Antibody mutations at the SH2 domain of mouse adapter protein B

An arginine on a helix is the most distinctive residue of this site on the SH2 domain of mouse SH2 domain-containing adapter protein B. Its positive charge faces aspartates from both chains of the starting antibody Fv.

Target sequence: WYHGAISRSDAENLLRLCKECSYLVRNSQTSKHDYSLSLKSNQGFMHMKLAKTKEKYVLGQNSPPFDSVPEVIHYYTTRKLPIKGAEHLSLLYPV

Starting Fv: VH: EVQLVQSGAEVKKPGSSVKVSCKASGGSISLYGVSWVRQAPGQGLEWMGVIIPIFDTLNYAQKFQGRVTITADESTSTAYMELSSLRSEDTAVYYCARGRKIDEEDLELAYWGQGTLVTVSS VL: NFMLTQPHSVSESPGKTVTISCTRSSGGDGKIDVQWYQQRPGSAPTTVIYDNSKRPSGVPDRFSGSIDSSSNSASLTISGLKTEDEADYYCQSFDQSNYSVVFGGGTKLTVL

Backbone model:
């Protein structure tokens, strides 16, 4: 599910024919130490910040801090993403 | 087609507050970032802050921290910007602008309101 | 945090090509990533380039955008200049560390 230095547009192309809750992680285009999560929803493509702060990783504004990106991903395979109004989404299908 | 329609021009006295509305017709404001940008006469664009309801995002430019309040009413698809303790240098056209993508990190200002002139004078 | 620097003004004759630069100061992170806005007098800004080089529907292909990561800069190029292109142009980026939108100072384009 990790795709390195691909763009937002490349991520959307990879997800276009995928089903809802398909996802990937990529390097952030605006921060060299952060990552971005791109996912498919019935509302369209969504892109969330996956930021590194003080050796911890946080997804969006409201996730718990985790020690690694894989731990963030694992946590949200069984729980709903921290997105108001899209509470049915989780990370089900790695691309 | 997305259209952003702002409330009308206002004349305010120093020390008062102004609240400008921005209604999105033909779409929701819950999924996309709504930013507020002002432009004083003859000057450039100055970003004031953003709200993105779906991500629970609310961020203000440091210059306006403590004076600006940005809110959204998702049921009416309307964003609001309130600026308090007005001074003459706050005389400007105030714009709302909405993003193109559902993206927490790419704050392109794809659609702009018509602007609201706020004049602060004695 | 960083700043975006644009020339204050540029001018060129109709039918010619102009390039407007946008240079990011030190302190930016990642590759430079910009949008460009056109503002005609008395009007709200409109997007002419997003994601460095993409044109919204309705923007003529004589508008093009590019970046140069080695010089930490972006350029808006307008070929076949028309008098209607006379406007102010702003580049814009996102500052992830301060979670803020950064505008360049703007460039007044005069078509003589």
């Amino acid at each position: 599910w990790y795709h390195g230095a691909i763009s937002r547009s490349d991520a959307e192309n990879l997800l276009r024919l995928c089903k809802e809750c398909s996802y990937l992680v990529r390097n952030s285009q605006t921060s060299k130490h952060d990552y971005s999560l791109s996912l498919k929803s019935n509302q369209g493509f969504m892109h969330m910040k996956l930021a590194k702060t003080k050796e911890k990783y946080v997804l969006g504004q409201n996730s718990p801090p985790f020690d690694s990106v894989p731990e963030v991903i694992h946590y949200y395979t069984t729980r709903k993403l921290p997105i108001k109004g899209a509470e049915h989404l989780s990370l089900l299908y790695p691309v | 087609e997305v259209q952003l329609v702002q409330s009308g021009a206002e004349v305010k006295k120093p020390g008062s507050s102004v609240k400008v509305s921005c209604k999105a017709s033909g779409g929701s404001i819950s999924l996309y970032g709504v930013s507020w940008v002002r432009q004083a006469p003859g000057q450039g664009l100055e970003w004031m802050g953003v709200i993105i309801p779906i991500f629970d995002t609310l961020n203000y430019a440091q210059k306006f921290q403590g004076r600006v309040t940005i809110t959204a009413d998702e049921s009416t698809s309307t964003a609001y910007m309130e600026l308090s303790s007005l001074r003459s240098e706050d005389t400007a056209v105030y714009y709302c602008a909405r993003g193109r993508k559902i993206d927490e990190e790419d704050l392109e200002l794809a659609y702009w309101g018509q602007g609201t002139l706020v004049t602060v004078s004695s | 945090n960083f700043m975006l620097t644009q020339p204050h003004s540029v001018s060129e004759s109709p039918g010619k090509t102009v390039t407007i630069s946008c240079t990011r100061s030190s302190g930016g992170d990642g590759k430079i990533d910009v949008q460009w806005y056109q503002q005609r007098p008395g009007s709200a800004p409109t997007t002419v380039i997003y994601d460095n080089s993409k044109r919204p529907s309705g923007v003529p292909d004589r508008f093009s955008g590019s970046i140069d990561s080695s010089s930490n800069s972006a350029s808006l190029t307008i070929s076949g200049l028309k008098t209607e292109d006379e406007a102010d142009y702003y580049c814009q980026s996102f500052d992830q560390s301060n979670y803020s939108v950064v505008f360049g100072g703007g460039t007044k384009l005069t078509v003589l």

Numbering runs sequentially along each chain and follows no antibody scheme, and antibody residues are labelled heavy or light. All structures and effects on binding here are computer predictions, not measurements.

That arginine is target R8. Heavy CDR-H3 reaches it while running along the target strand around H47, and CDR-H2 lies against target M48, I83 and K84. The light chain covers the target loop from Q29 to K32. Each step makes one mutation in the parent, meaning the best design so far, and is compared with it.

Step 1 is heavy D56E in CDR-H2, lengthening an aspartate that hydrogen bonds to target N62. Predicted affinity hardly moves, and the parent stays. The glutamate keeps that bond and also rests against target K84, so there seems to be room for the extra methylene but little reward for it.

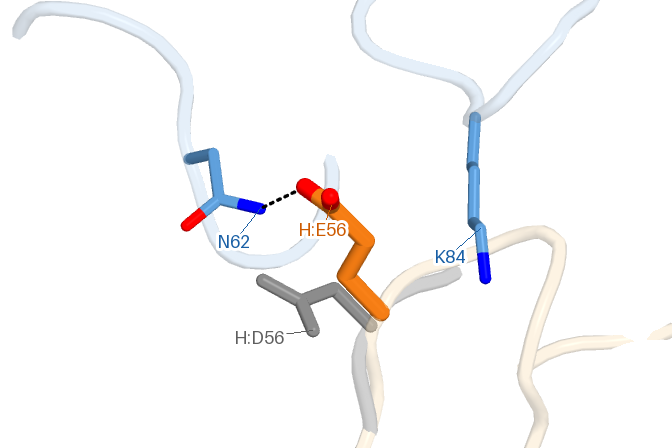
Heavy D56E, with the old side chain in gray, the new one in orange, and target N62 and K84 in blue. Throughout, dashed lines are the polar contacts of just the one model drawn; the discussion ignores those that don't recur across predictions.

Step 2 makes the same exchange in CDR-L1, light D29E. The aspartate lies against target S31 and K32, hydrogen bonding to the serine and to the lysine's backbone. The variant scores level with the parent and is set aside. Glutamate retains the backbone bond and the packing with target S31, which may be enough here.

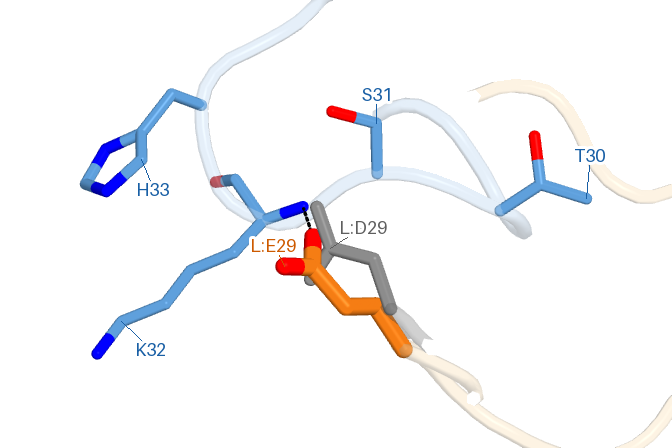
Light D29E beside target T30, S31, K32 and H33.

Step 3, heavy D56R, reverses the charge of the residue bonded to target N62. Again predicted affinity is about unchanged, so aspartate stays. The arginine gives up the bond and leans on target K84, while light D51 replaces light D33 as a salt-bridge partner of target R8. Neither the charge nor the hydrogen bond at heavy 56 appears essential.

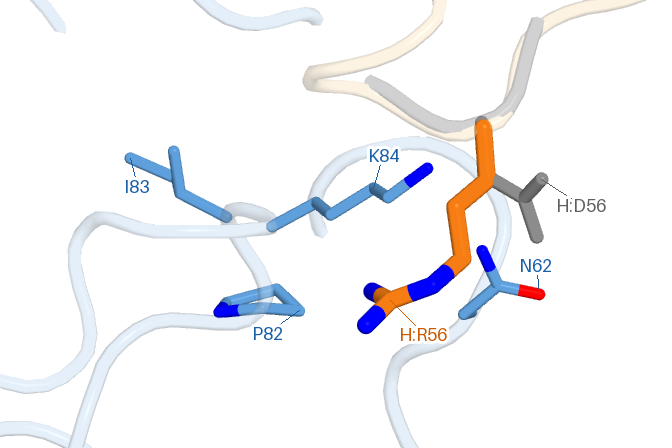
Heavy D56R with target N62, P82, I83 and K84.

In step 4, light G30Y puts an aromatic ring on a CDR-L1 glycine that only grazes target Q29, T30 and K32. It scores about the same as the parent and is not kept. The tyrosine settles against target T30 and S31, but light D29 stops packing against that serine, so the changes may cancel.

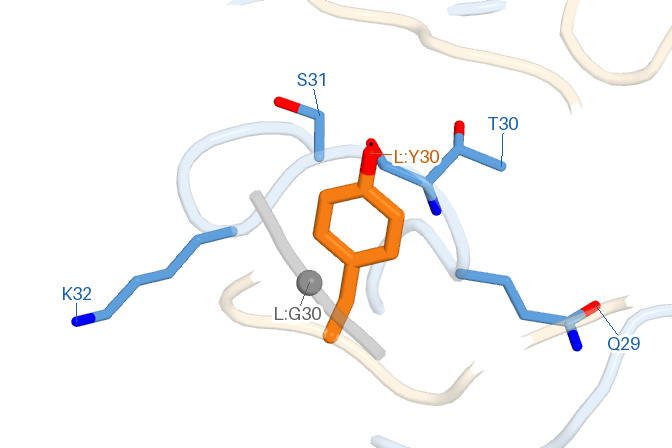
Light G30Y along the target loop from Q29 to K32.

Step 5 tries light G30P at the same lightly engaged glycine. Predicted affinity falls, and glycine is retained. Proline makes no lasting target contact, and light D29 loses its packing with target S31 and K32. Light I32 now meets target T30 and heavy K101 meets target E12, but light D51 also comes close to the like charge of E12. Since tyrosine is tolerated, the likely problem is proline's constraint on the backbone.

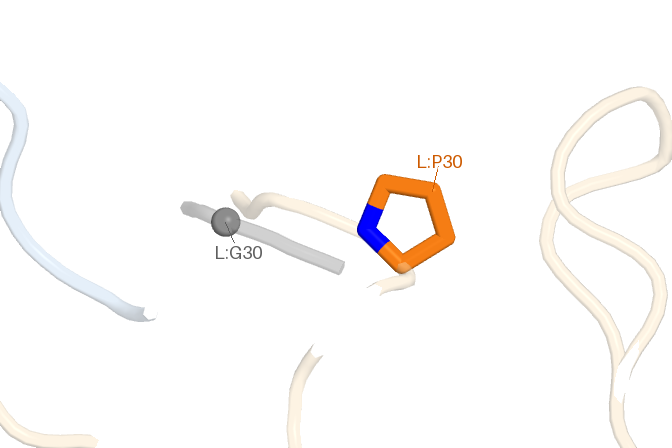
Light G30P, with the old binder overlaid on the new pose and no target residue near enough to draw.

Step 6 moves to CDR-L3 with light Q96S, shortening a glutamine that rests on target T30 and S31. This variant is expected to be a stronger binder and becomes the parent. Serine stays against target T30 and hydrogen bonds to its backbone. A small polar side chain probably fits more comfortably beside this loop.

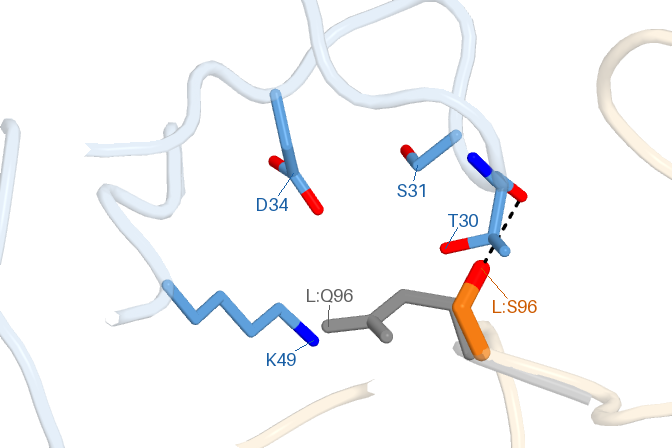
Light Q96S among target T30, S31, D34 and K49.

Step 7 is heavy D103Y in CDR-H3, where the aspartate forms a salt bridge with target R8 and lies against target H47. The variant scores far below the parent and is dropped. No reliable binding arrangement emerges, so its contacts cannot be read. Lost charge pairing and the bulk of the ring are both plausible causes.

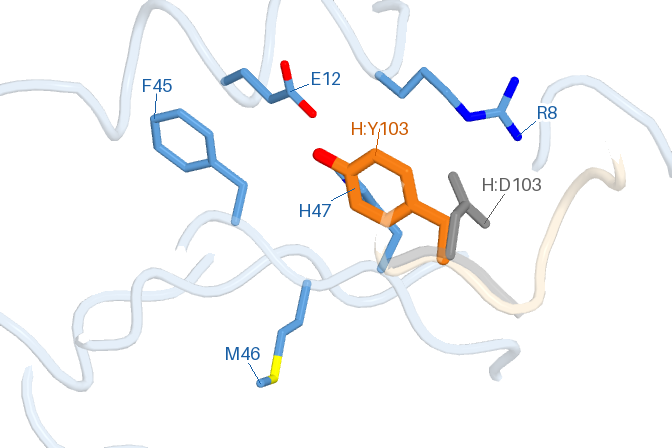
Heavy D103Y overlaid on the parent's pose, near target R8, E12, F45, M46 and H47.

Step 8, light S96K, puts a long cation in place of the serine bonded to the backbone of target T30. Predicted affinity falls steeply, so serine stays. The antibody cannot be placed on the target with confidence. Lysine may be too long for the space, and nearby target K49 could repel it.

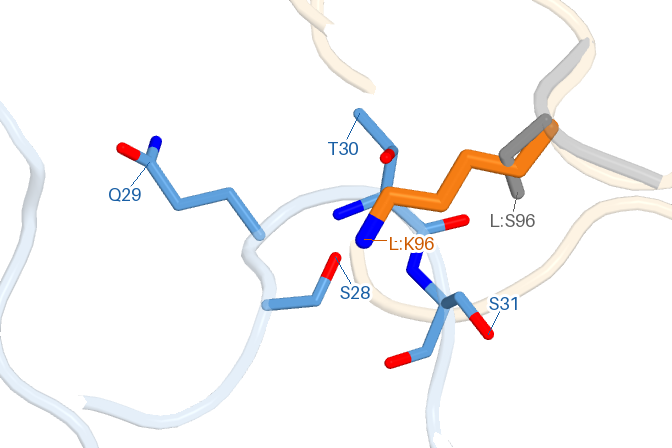
Light S96K overlaid on the parent's pose, beside target S28, Q29, T30 and S31.

In step 9, light K31Y replaces a CDR-L1 lysine that just brushes target Q29. The result scores on a par with the parent and is not carried forward. Tyrosine packs against that glutamine and bonds to it backbone to backbone. Light D29 gains a similar bond with target K32 but loses packing with target S31. The added contacts bring no evident benefit.

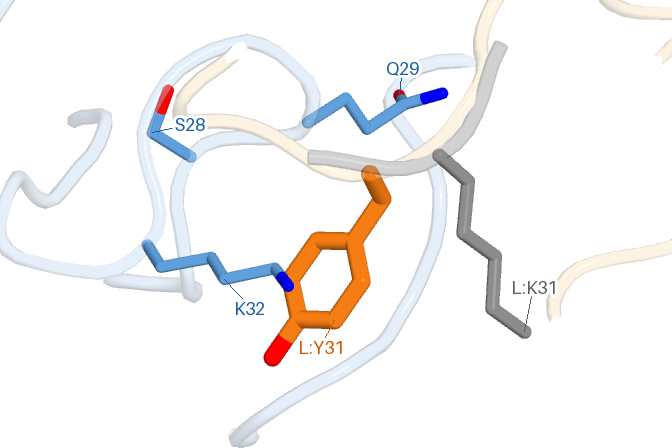
Light K31Y with target S28, Q29 and K32.

Step 10 is light D33I, exchanging a CDR-L1 aspartate that is salt-bridged to target R8 for a branched hydrocarbon. Predicted affinity rises, and the mutation joins light Q96S in the parent. Isoleucine sits against target Q29, and light K31 gains a backbone bond to the same residue, while light S96 loses its bond to the target T30 backbone. With CDR-H3 already supplying acids to the arginine, another carboxylate here may cost more to desolvate than it returns.

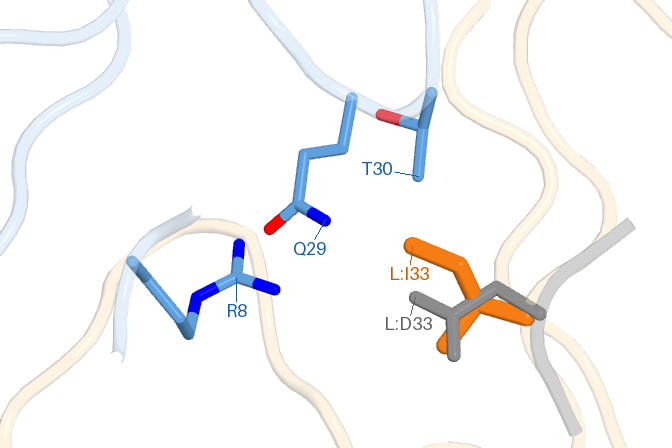
Light D33I near target R8, Q29 and T30.

Step 11 makes light S96L. In the current parent, this serine touches target T30 and hydrogen bonds to target K49. The variant is expected to be a weaker binder and is discarded. Leucine packs against both residues without the hydrogen bonding, and light F94 loses contact with target T30. New salt bridges, from heavy E105 to target R8 and R26 and from heavy D106 to target R8, do not compensate. Serine now outranks glutamine, lysine and leucine, which suggests a preference for something small and polar.

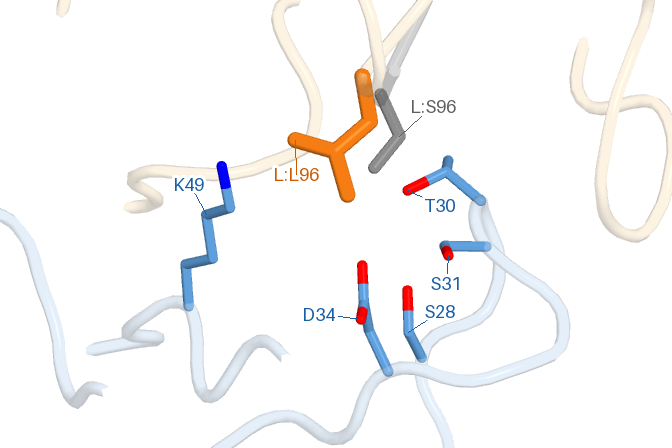
Light S96L among target S28, T30, S31, D34 and K49.

Step 12 turns to CDR-H1 with heavy L31N, at a leucine resting on target Q43. Predicted affinity holds steady, and leucine remains. Asparagine hydrogen bonds to the same glutamine, and light S96 regains its bond to the target T30 backbone. Polar and nonpolar contact seem to serve about equally here.

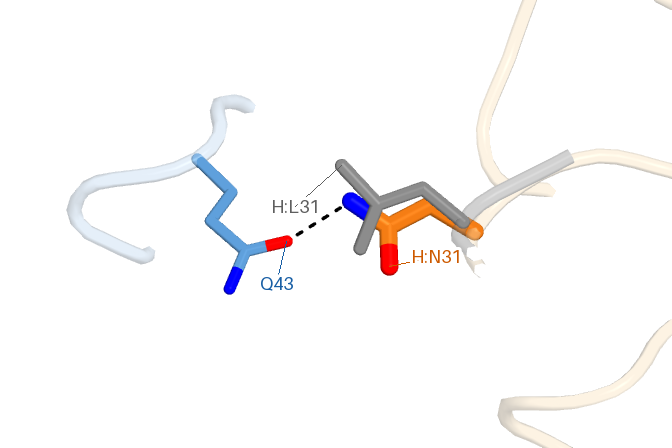
Heavy L31N next to target Q43.

In step 13, heavy D103L replaces the aspartate that pairs with target R8 and touches target H47 with an uncharged residue of similar shape. It scores far below the parent and is rejected, with no dependable model of the complex. Leucine is much smaller than tyrosine yet also fares badly, pointing to the missing carboxylate as the shared cause.

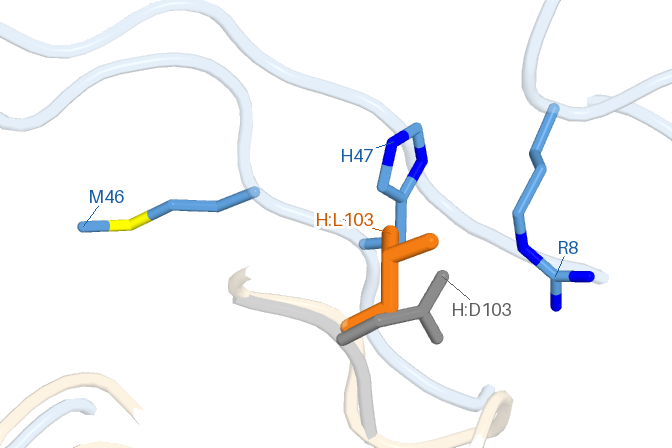
Heavy D103L overlaid on the parent's pose, with target R8, M46 and H47.

Step 14 changes the next residue, heavy E104I. The glutamate bonds backbone to backbone with target H47 and also hydrogen bonds to target Q61 and the backbone of target K49. A much weaker binder is expected, and the parent stands. The variant's placement is too uncertain to give contacts. Isoleucine has no polar side-chain group, and its branching close to the main chain may also disturb the fit along the target strand.

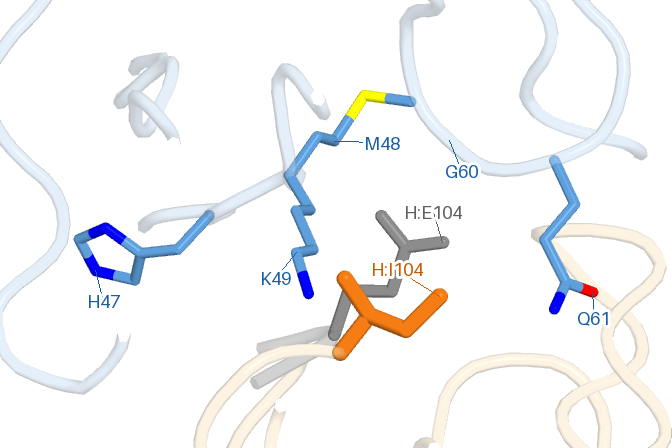
Heavy E104I with target H47, M48, K49, G60 and Q61.

Step 15, light I33N, puts a neutral amide where isoleucine lies against target Q29. The two score about equally, so isoleucine is kept. Asparagine scarcely reaches the glutamine, and other contacts shuffle: light K31 loses its backbone bond to target Q29, for example, while light D29 gains a bond to target S31. This suggests that step 10 owes more to removing the negative charge than to hydrophobic packing.

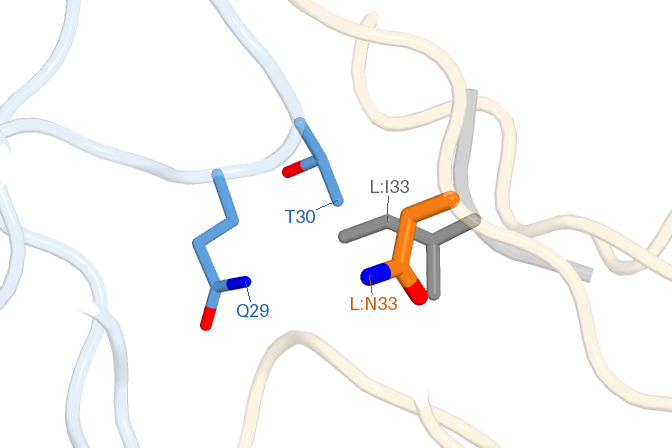
Light I33N beside target Q29 and T30.

Step 16 is heavy T57I in CDR-H2, at a threonine in only marginal contact with target Q61. Predicted affinity rises sharply, making this the new parent. Isoleucine packs against the glutamine, and further packing appears between heavy F55 and target M46, heavy D56 and target K84, and heavy E104 and target K49. The heavy E74 salt bridge to target K84 goes, as does packing of heavy K101 with target R8 and light D29 with target K32. The larger nonpolar side chain probably helps seat CDR-H2 more snugly.

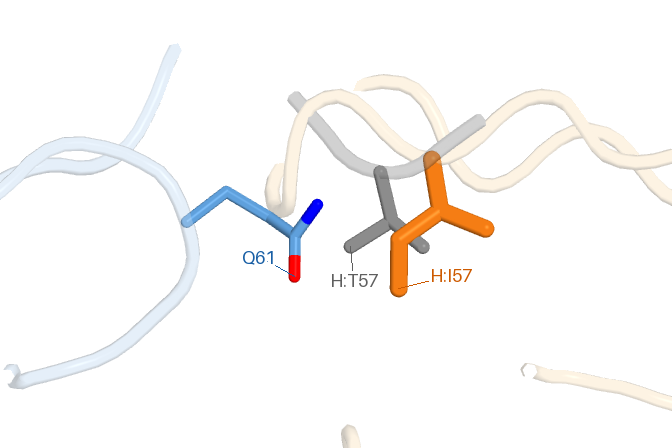
Heavy T57I next to target Q61.

In step 17, heavy I54Q alters a CDR-H2 isoleucine that lies against target I83 and shares a backbone hydrogen bond with target K84. The variant scores far below the parent and is not kept. Glutamine preserves both interactions and adds packing and hydrogen bonding to the lysine. Light I33 gains contact with target T30, while heavy F55 loses target M46. The contacts alone do not explain so large a drop, but burying an amide in a hydrophobic patch may be costly.

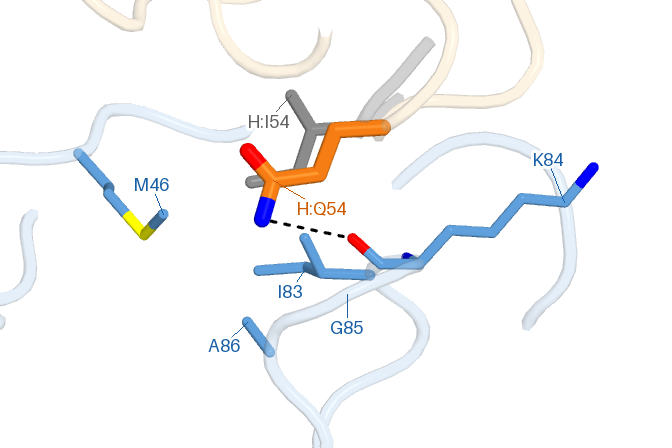
Heavy I54Q with target M46, I83, K84, G85 and A86.

Step 18 is heavy K101P, at a CDR-H3 lysine that forms a salt bridge with target E12 in this parent. Predicted affinity falls a long way, and lysine stays. Proline touches target R8 and heavy I54 gains contact with target M46, but the salt bridge disappears, along with a hydrogen bond from light Y99 to target K49. Lost charge and a constrained loop could each be responsible, and this mutation cannot separate them.

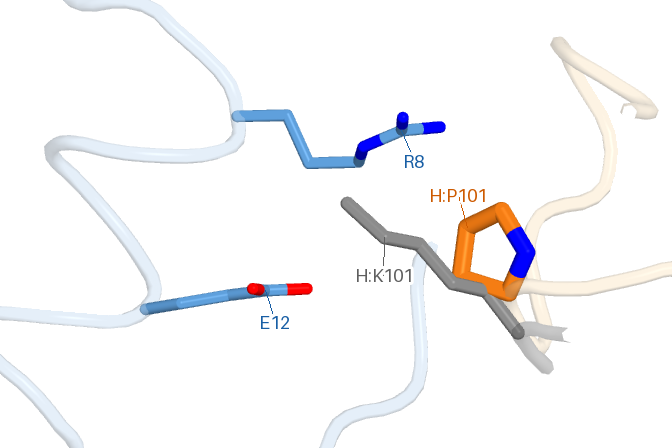
Heavy K101P near target R8 and E12.

The best design overall is the one from step 16, carrying light Q96S, light D33I and heavy T57I. It is expected to be a much stronger binder than the starting Fv, and its interface is modelled with confidence.

Final Fv: VH: EVQLVQSGAEVKKPGSSVKVSCKASGGSISLYGVSWVRQAPGQGLEWMGVIIPIFDILNYAQKFQGRVTITADESTSTAYMELSSLRSEDTAVYYCARGRKIDEEDLELAYWGQGTLVTVSS VL: NFMLTQPHSVSESPGKTVTISCTRSSGGDGKIIVQWYQQRPGSAPTTVIYDNSKRPSGVPDRFSGSIDSSSNSASLTISGLKTEDEADYYCQSFDSSNYSVVFGGGTKLTVL

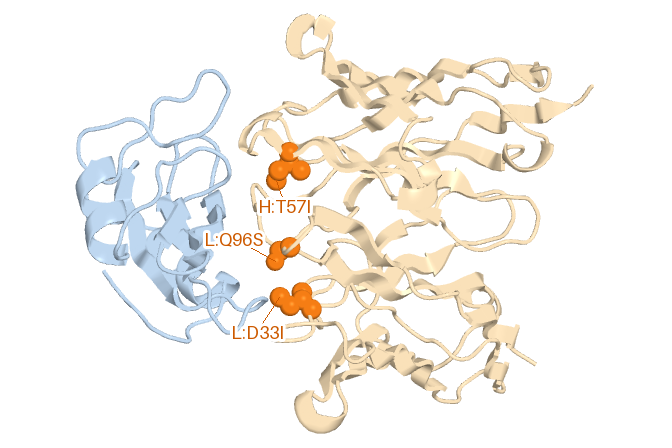
The whole final complex, with the target in pale blue, the antibody in pale orange and the side chains that differ from the start as orange spheres.

For this target, the predictions favor a charged CDR-H3 running along the strand at target H47. They call for aspartate at heavy 103 to pair with target R8, glutamate at heavy 104 to hydrogen bond along the strand, and lysine over proline at heavy 101, opposite target E12. In CDR-H2 they favor hydrophobic side chains, with isoleucine at heavy 54 against target I83 and at heavy 57 against target Q61. Heavy F55 covers target M46, M48 and I83, though no mutation tests it.

On the light chain, the predictions favor a small polar residue at 96, between target T30 and K49, and an uncharged one at 33, where isoleucine and asparagine do about equally well. Heavy 31 and 56 and light 29 and 31 tolerate the replacements tried. The changes to avoid, as modelled, are hydrophobic residues in place of the acids at heavy 103 and 104, a polar amide at heavy 54, long or bulky side chains at light 96, and proline at light 30 or heavy 101.